# Substitutions in a nanobody designed against an archaeal HEPN domain-containing protein

The target is a HEPN domain-containing protein from Archaea.

Target sequence: MDRVDYHLAEADERLETARILLDHKRPKDAIGRAYYAMYHAARAILLTRDISPRTHKGLIQKFGEVFVKTELVSKKYSVLLSKAESLREMADYDVIHKFTMEEAEVIVSDADKFIEKIEKILEKEG

Starting nanobody, numbered sequentially along the chain: EVQLVESGGGTVQPGGSLRLSCEVSGTIGYFAVYGWDRQAPGKQRELVATIDHKGNTNYADSVKGRFAISRDKDKNTVYLEMNNLKPEDTAVYYCDVKGRVYETGYYVHSWGQGTQVTVSS

All structures and binding effects described here are computed, and however reasonable they appear, none has been measured.

## Aromatic positions in CDR3 and CDR1

The first candidate changes tyrosine 102 to arginine in CDR3 and ranks far worse than its parent, the starting design. Tyr102 lies against the target's Glu116, Glu119 and Lys120, with a hydrogen bond to Glu119 and another from its backbone to Arg19. Arginine forms salt bridges with Asp112 and Glu119, bonds to the Asp112 backbone and still touches Glu116. Charge pairing apparently cannot replace a flat ring on this helix, despite the acidic surroundings.

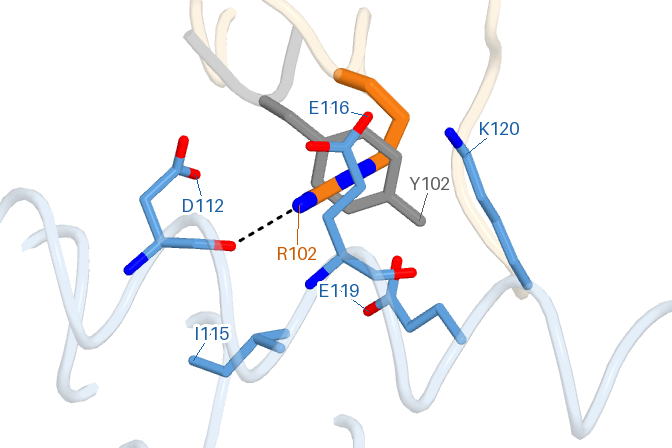
Tyrosine 102 to arginine near target Asp112, Glu116 and Glu119, with the old side chain in gray, the new one in orange and target residues in blue. Here and below, any dashes link polar atoms that lie close in one sampled model; the description keeps to bonds found in a majority of the models.

Changing phenylalanine 31 to threonine in CDR1 is computed to be strongly unfavorable. Phe31 covers the target's Asp5, Leu8 and Ala9, whereas threonine retains Leu8 and makes a hydrogen bond to Asp12. The nanobody's Tyr30 also loses its bond to Asp5, and Tyr102 its backbone bond to Arg19. A small polar side chain probably leaves too much of this patch uncovered.

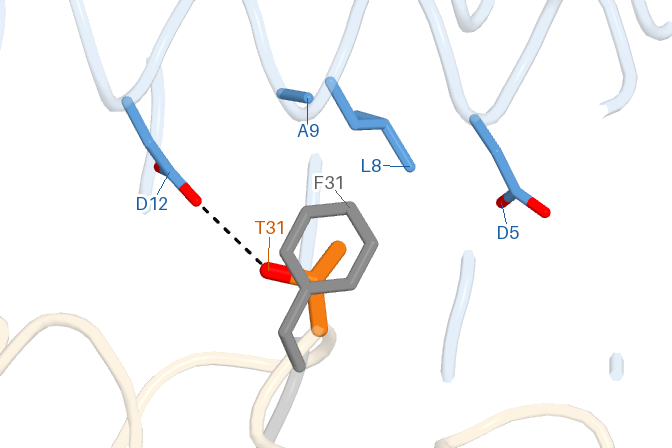
Phenylalanine 31 to threonine, with target Asp5, Leu8, Ala9 and Asp12.

With phenylalanine 31 to isoleucine, predicted affinity is much lower. No reliable binding mode emerges, so the new contacts cannot be described. Isoleucine is hydrophobic but branched near the backbone, which suggests that shape matters here as well as nonpolar character.

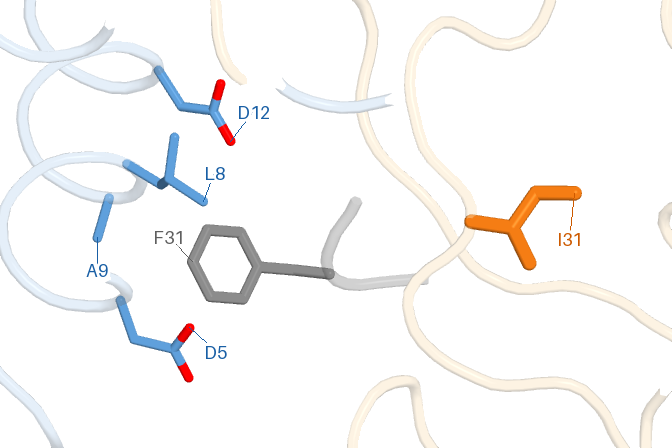
Phenylalanine 31 to isoleucine, laid onto the parent's pose beside target Asp5, Leu8, Ala9 and Asp12.

Substitution of tyrosine 102 to lysine is predicted to diminish binding sharply, and the nanobody cannot be placed on the target with confidence. As with arginine, a flexible cation seems a poor replacement for the ring that rests on the target's Glu116 and Glu119.

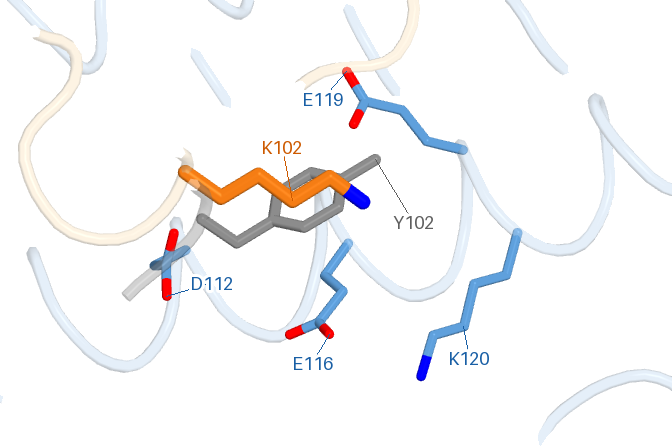
Tyrosine 102 to lysine, with target Asp112, Glu116, Glu119 and Lys120.

## Loop residues in and around the contact surface

The candidate carrying threonine 27 to aspartate in CDR1 ranks worse. Thr27 only grazes the target's Glu116. Aspartate gains a salt bridge with the target's Lys120 but brings a negative charge close to Glu116, and the repulsion probably outweighs the gain.

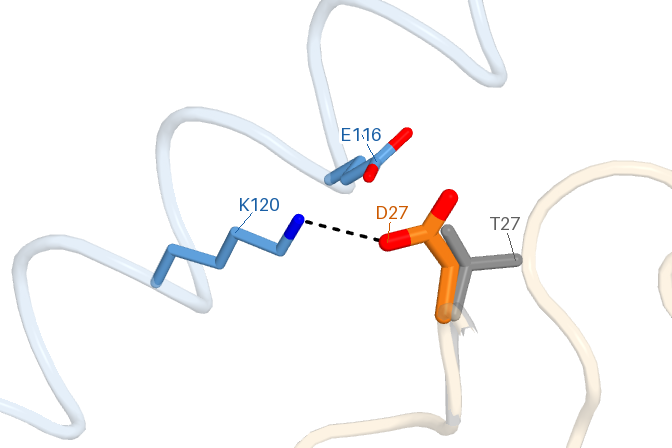
Threonine 27 to aspartate, with target Glu116 and Lys120.

Glycine 105 to serine in CDR3 leaves predicted affinity essentially unchanged. Glycine makes marginal contact with the target's Arg19, while serine hydrogen-bonds to it and rests against Glu16. The nanobody's Tyr102 loses its backbone bond to Arg19, so gain and loss may cancel. The substitution is not retained.

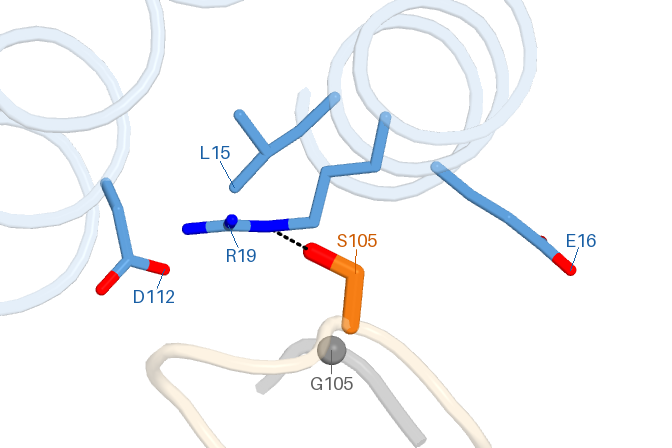
Glycine 105 to serine, with target Leu15, Glu16, Arg19 and Asp112.

Phenylalanine 31 to alanine ranks far worse and yields no dependable model of the complex. A methyl group presumably cannot span the target's Asp5, Leu8 and Ala9 as the ring does.

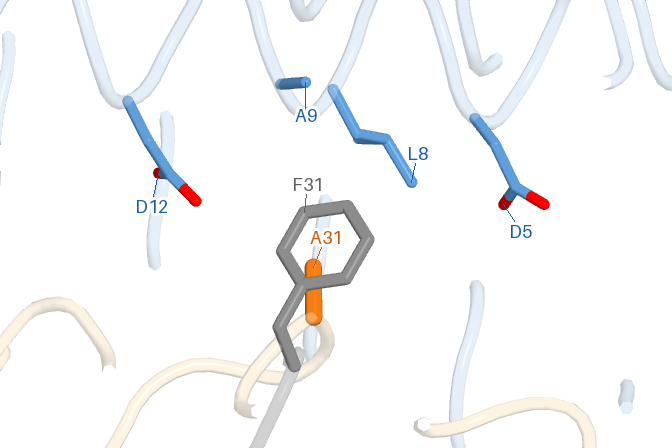
Phenylalanine 31 to alanine, with target Asp5, Leu8, Ala9 and Asp12.

Changing threonine 104 to valine in CDR3 is computed to be neutral, and the parent stays. The side chains are similar in shape and both only skim the target's Arg19, so the threonine hydroxyl appears to contribute little.

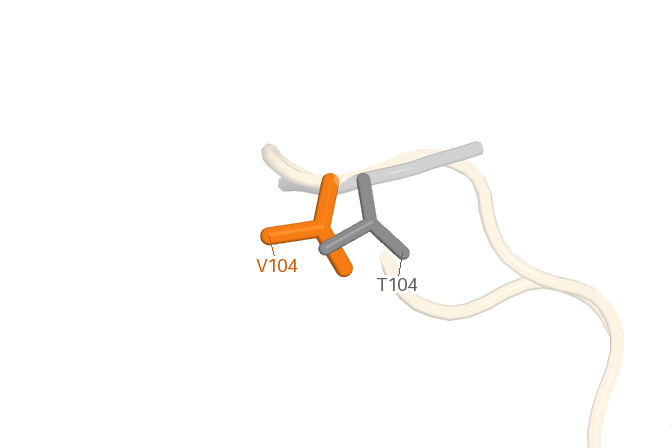
Threonine 104 to valine, with no target residue close enough to be drawn.

Threonine 27 to arginine is predicted to boost binding, and this candidate becomes the parent. Where threonine hardly reached the target, arginine forms salt bridges with Asp112 and Glu116. Elsewhere in the nanobody, the Glu103 backbone gains a hydrogen bond to Asp112, while the backbone bonds from Tyr30 to Glu119 and from Tyr102 to Arg19 disappear. Taken with the aspartate result, this suggests that position 27 faces an acidic patch best met by a long, positively charged side chain.

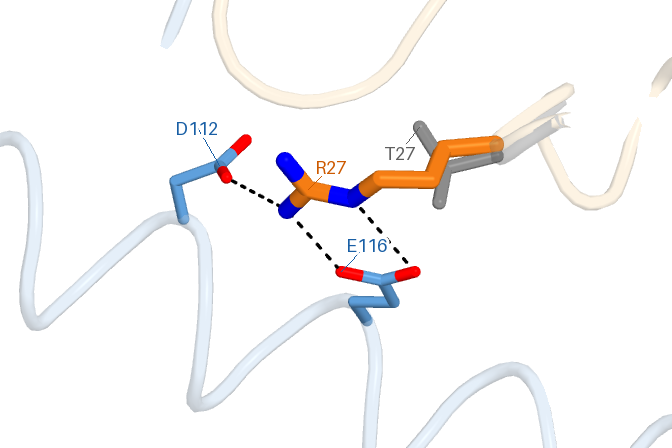
Threonine 27 to arginine, with target Asp112 and Glu116.

On the Arg27 parent, glutamate 103 to tyrosine in CDR3 gives a much lower predicted affinity. Glu103 makes backbone hydrogen bonds with the target's Arg19 and Asp112. Tyrosine keeps the bond to Asp112 and packs against that residue, but the Arg19 bond is lost, as is the contact between framework Lys73 and the target's Glu123. The bulky ring may shift the loop, although these changes do not fully explain so large an effect.

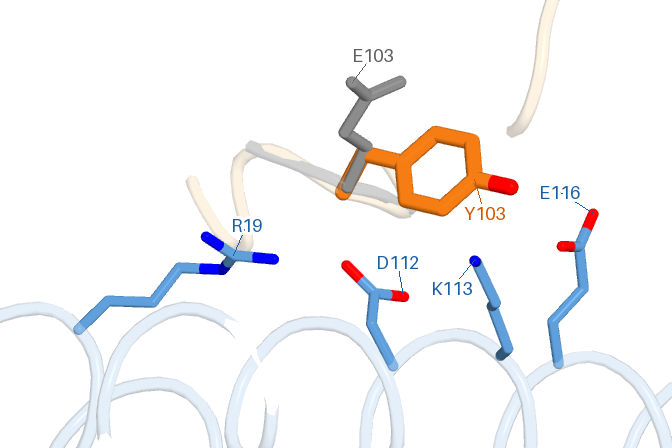
Glutamate 103 to tyrosine, with target Arg19, Asp112, Lys113 and Glu116.

## Residues facing the target's N-terminal helix

Arginine 100 to isoleucine in CDR3 is computed to be highly unfavorable, and the placement of the nanobody becomes uncertain. Arg100 forms a salt bridge with the target's Glu16. Isoleucine has neither the charge nor the reach for this, so the pairing probably helps to anchor the loop.

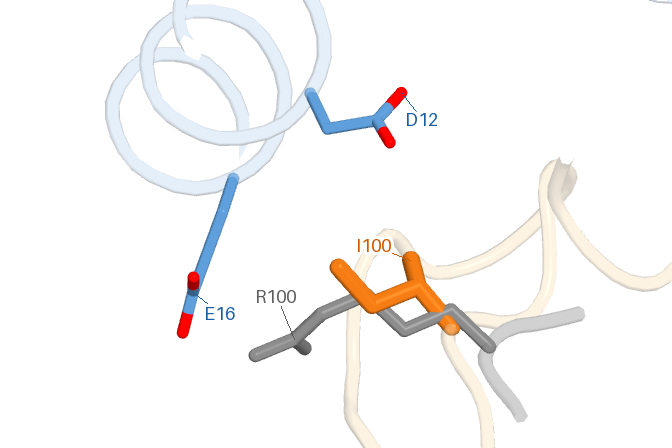
Arginine 100 to isoleucine, with target Asp12 and Glu16.

The candidate with tyrosine 30 to glycine in CDR1 ranks far worse, again without a trustworthy pose. Tyr30 spans the target's N- and C-terminal helices, hydrogen-bonding to Asp5 and contacting Leu8, Glu119, Leu122 and Glu123. Glycine removes this entire side chain and may also loosen the loop.

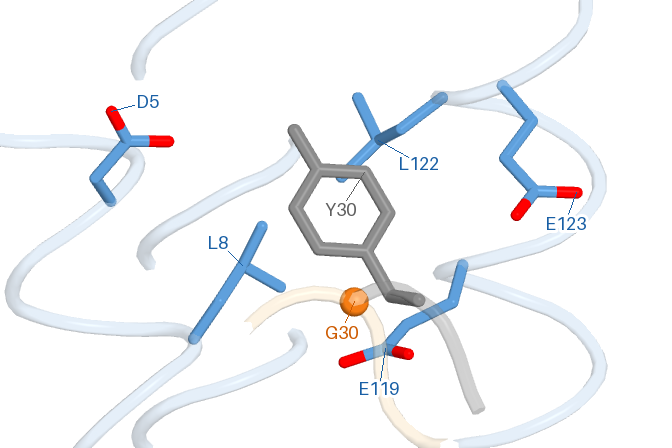
Tyrosine 30 to glycine, with target Asp5, Leu8, Glu119, Leu122 and Glu123.

Predicted affinity is lower for threonine 104 to aspartate. Like threonine, aspartate stays at the fringe of the target's Arg19 and forms no salt bridge. The nanobody's Tyr30 regains its backbone bond to Glu119 and Arg100 comes against Asp12, so the contacts do not explain the decline. Since valine is tolerated, the added negative charge near a largely acidic surface may be responsible.

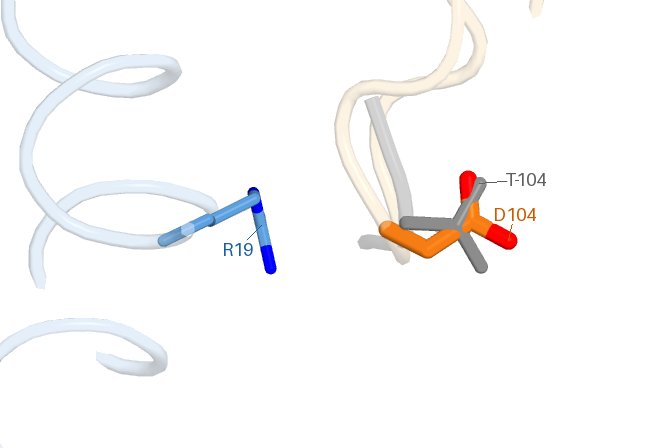
Threonine 104 to aspartate, with target Arg19.

Histidine 53 to arginine in CDR2 is predicted to diminish binding. The histidine's hydrogen bond to the target's Asp5 becomes a salt bridge, and the nanobody's Thr104 gains a backbone bond to Arg19, but Tyr30 loses its own bond to Asp5. The larger arginine may disturb the way that Tyr30, His53 and Lys54 share this aspartate.

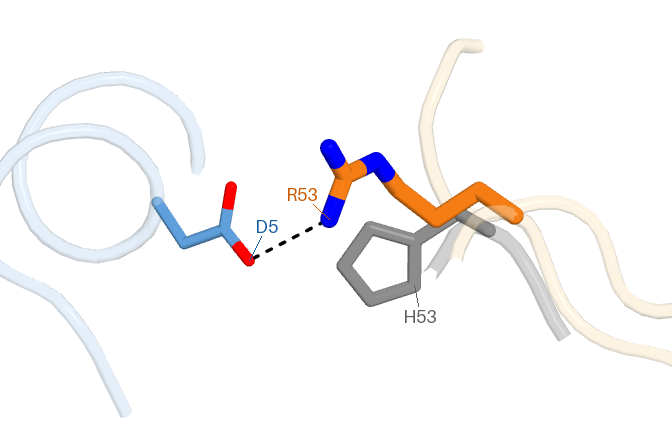
Histidine 53 to arginine, with target Asp5.

At the neighboring position, lysine 54 to arginine ranks worse despite conserving the charge. Lysine pairs with both Asp2 and Asp5 of the target, whereas arginine pairs with Asp5 alone. The compact amino group seems to fit better between these carboxylates.

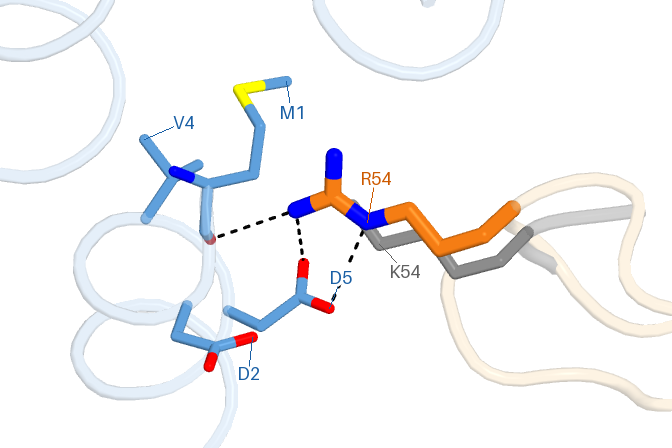
Lysine 54 to arginine, with target Met1, Asp2, Val4 and Asp5.

Phenylalanine 31 to leucine is computed to be unfavorable. In this parent the ring touches the target's Asp5, Leu8, Ala9 and Asp12, of which leucine keeps only Leu8 and Ala9. The nanobody's Arg27 loses its salt bridge with Asp112, and Tyr30 its hydrogen bond to Asp5. New backbone bonds from Tyr30 to Glu119 and Thr104 to Arg19, and a contact between Arg100 and Asp12, do not compensate. The penalty is milder than for threonine, isoleucine or alanine on the earlier parent, perhaps because leucine better approximates the ring.

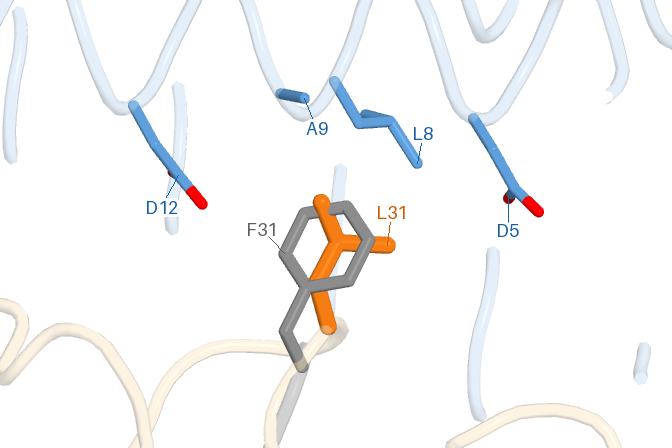
Phenylalanine 31 to leucine, with target Asp5, Leu8, Ala9 and Asp12.

## CDR3 against the target's C-terminal helix

With tyrosine 102 to phenylalanine, predicted affinity is higher, and the substitution is kept. Tyrosine lies on the target's Glu116 and Glu119 and hydrogen-bonds to Glu119. Phenylalanine gives up that bond but extends its packing to Leu15, Asp112 and Ile115. The nanobody's Arg27 also settles against Glu116, while Tyr30 packs against Asp5 and recovers its backbone bond to Glu119. Without the hydroxyl, the ring appears free to reach the nonpolar surface of Leu15 and Ile115, a preference consistent with the arginine and lysine results.

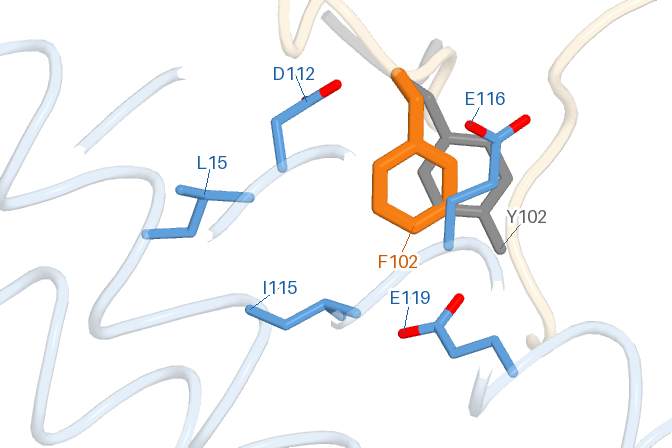
Tyrosine 102 to phenylalanine, with target Leu15, Asp112, Ile115, Glu116 and Glu119.

## The interface as a whole

The best design combines threonine 27 to arginine with tyrosine 102 to phenylalanine. It ranks better than the starting nanobody, and its interface is predicted with moderate confidence.

Final nanobody: EVQLVESGGGTVQPGGSLRLSCEVSGRIGYFAVYGWDRQAPGKQRELVATIDHKGNTNYADSVKGRFAISRDKDKNTVYLEMNNLKPEDTAVYYCDVKGRVFETGYYVHSWGQGTQVTVSS

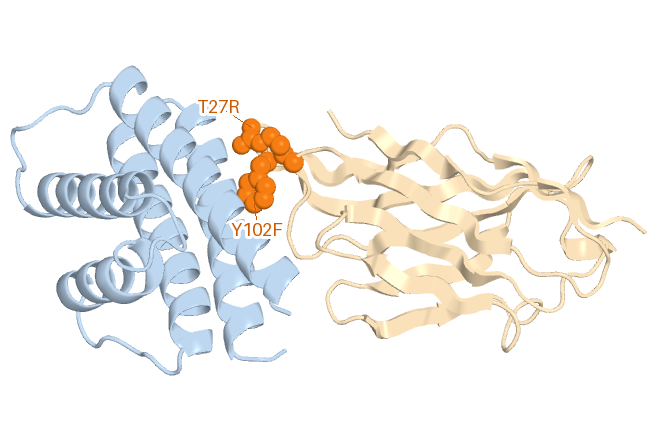
The final complex, with the target in pale blue, the nanobody in pale orange and the substituted side chains, Arg27 and Phe102, as orange spheres.

The predictions favor aromatic rings on the nonpolar parts of the target's terminal helices: Tyr30 against Leu8 and Leu122, Phe31 over Leu8 and Ala9, and Phe102 against Leu15 and Ile115. Around these rings they favor side chains that complement the target's acidic residues, with Arg27 at Asp112 and Glu116, Arg100 at Glu16, Lys54 at Asp2 and Asp5, and His53 at Asp5. Framework Arg71 and Lys73 also meet the target's Glu123, but their importance is untested.

Nanobody positions 104 and 105 tolerate valine and serine, respectively, without predicted gain. The predictions disfavor losing the ring at 30, 31 or 102, replacing Arg100 with isoleucine, and introducing aspartate at 27 or 104 or tyrosine at 103. Although this surface is acidic, arginine is also disfavored at 53, 54 and 102. Added positive charge appears to help where it reaches available carboxylates without displacing a ring or disturbing a well-fitted polar contact.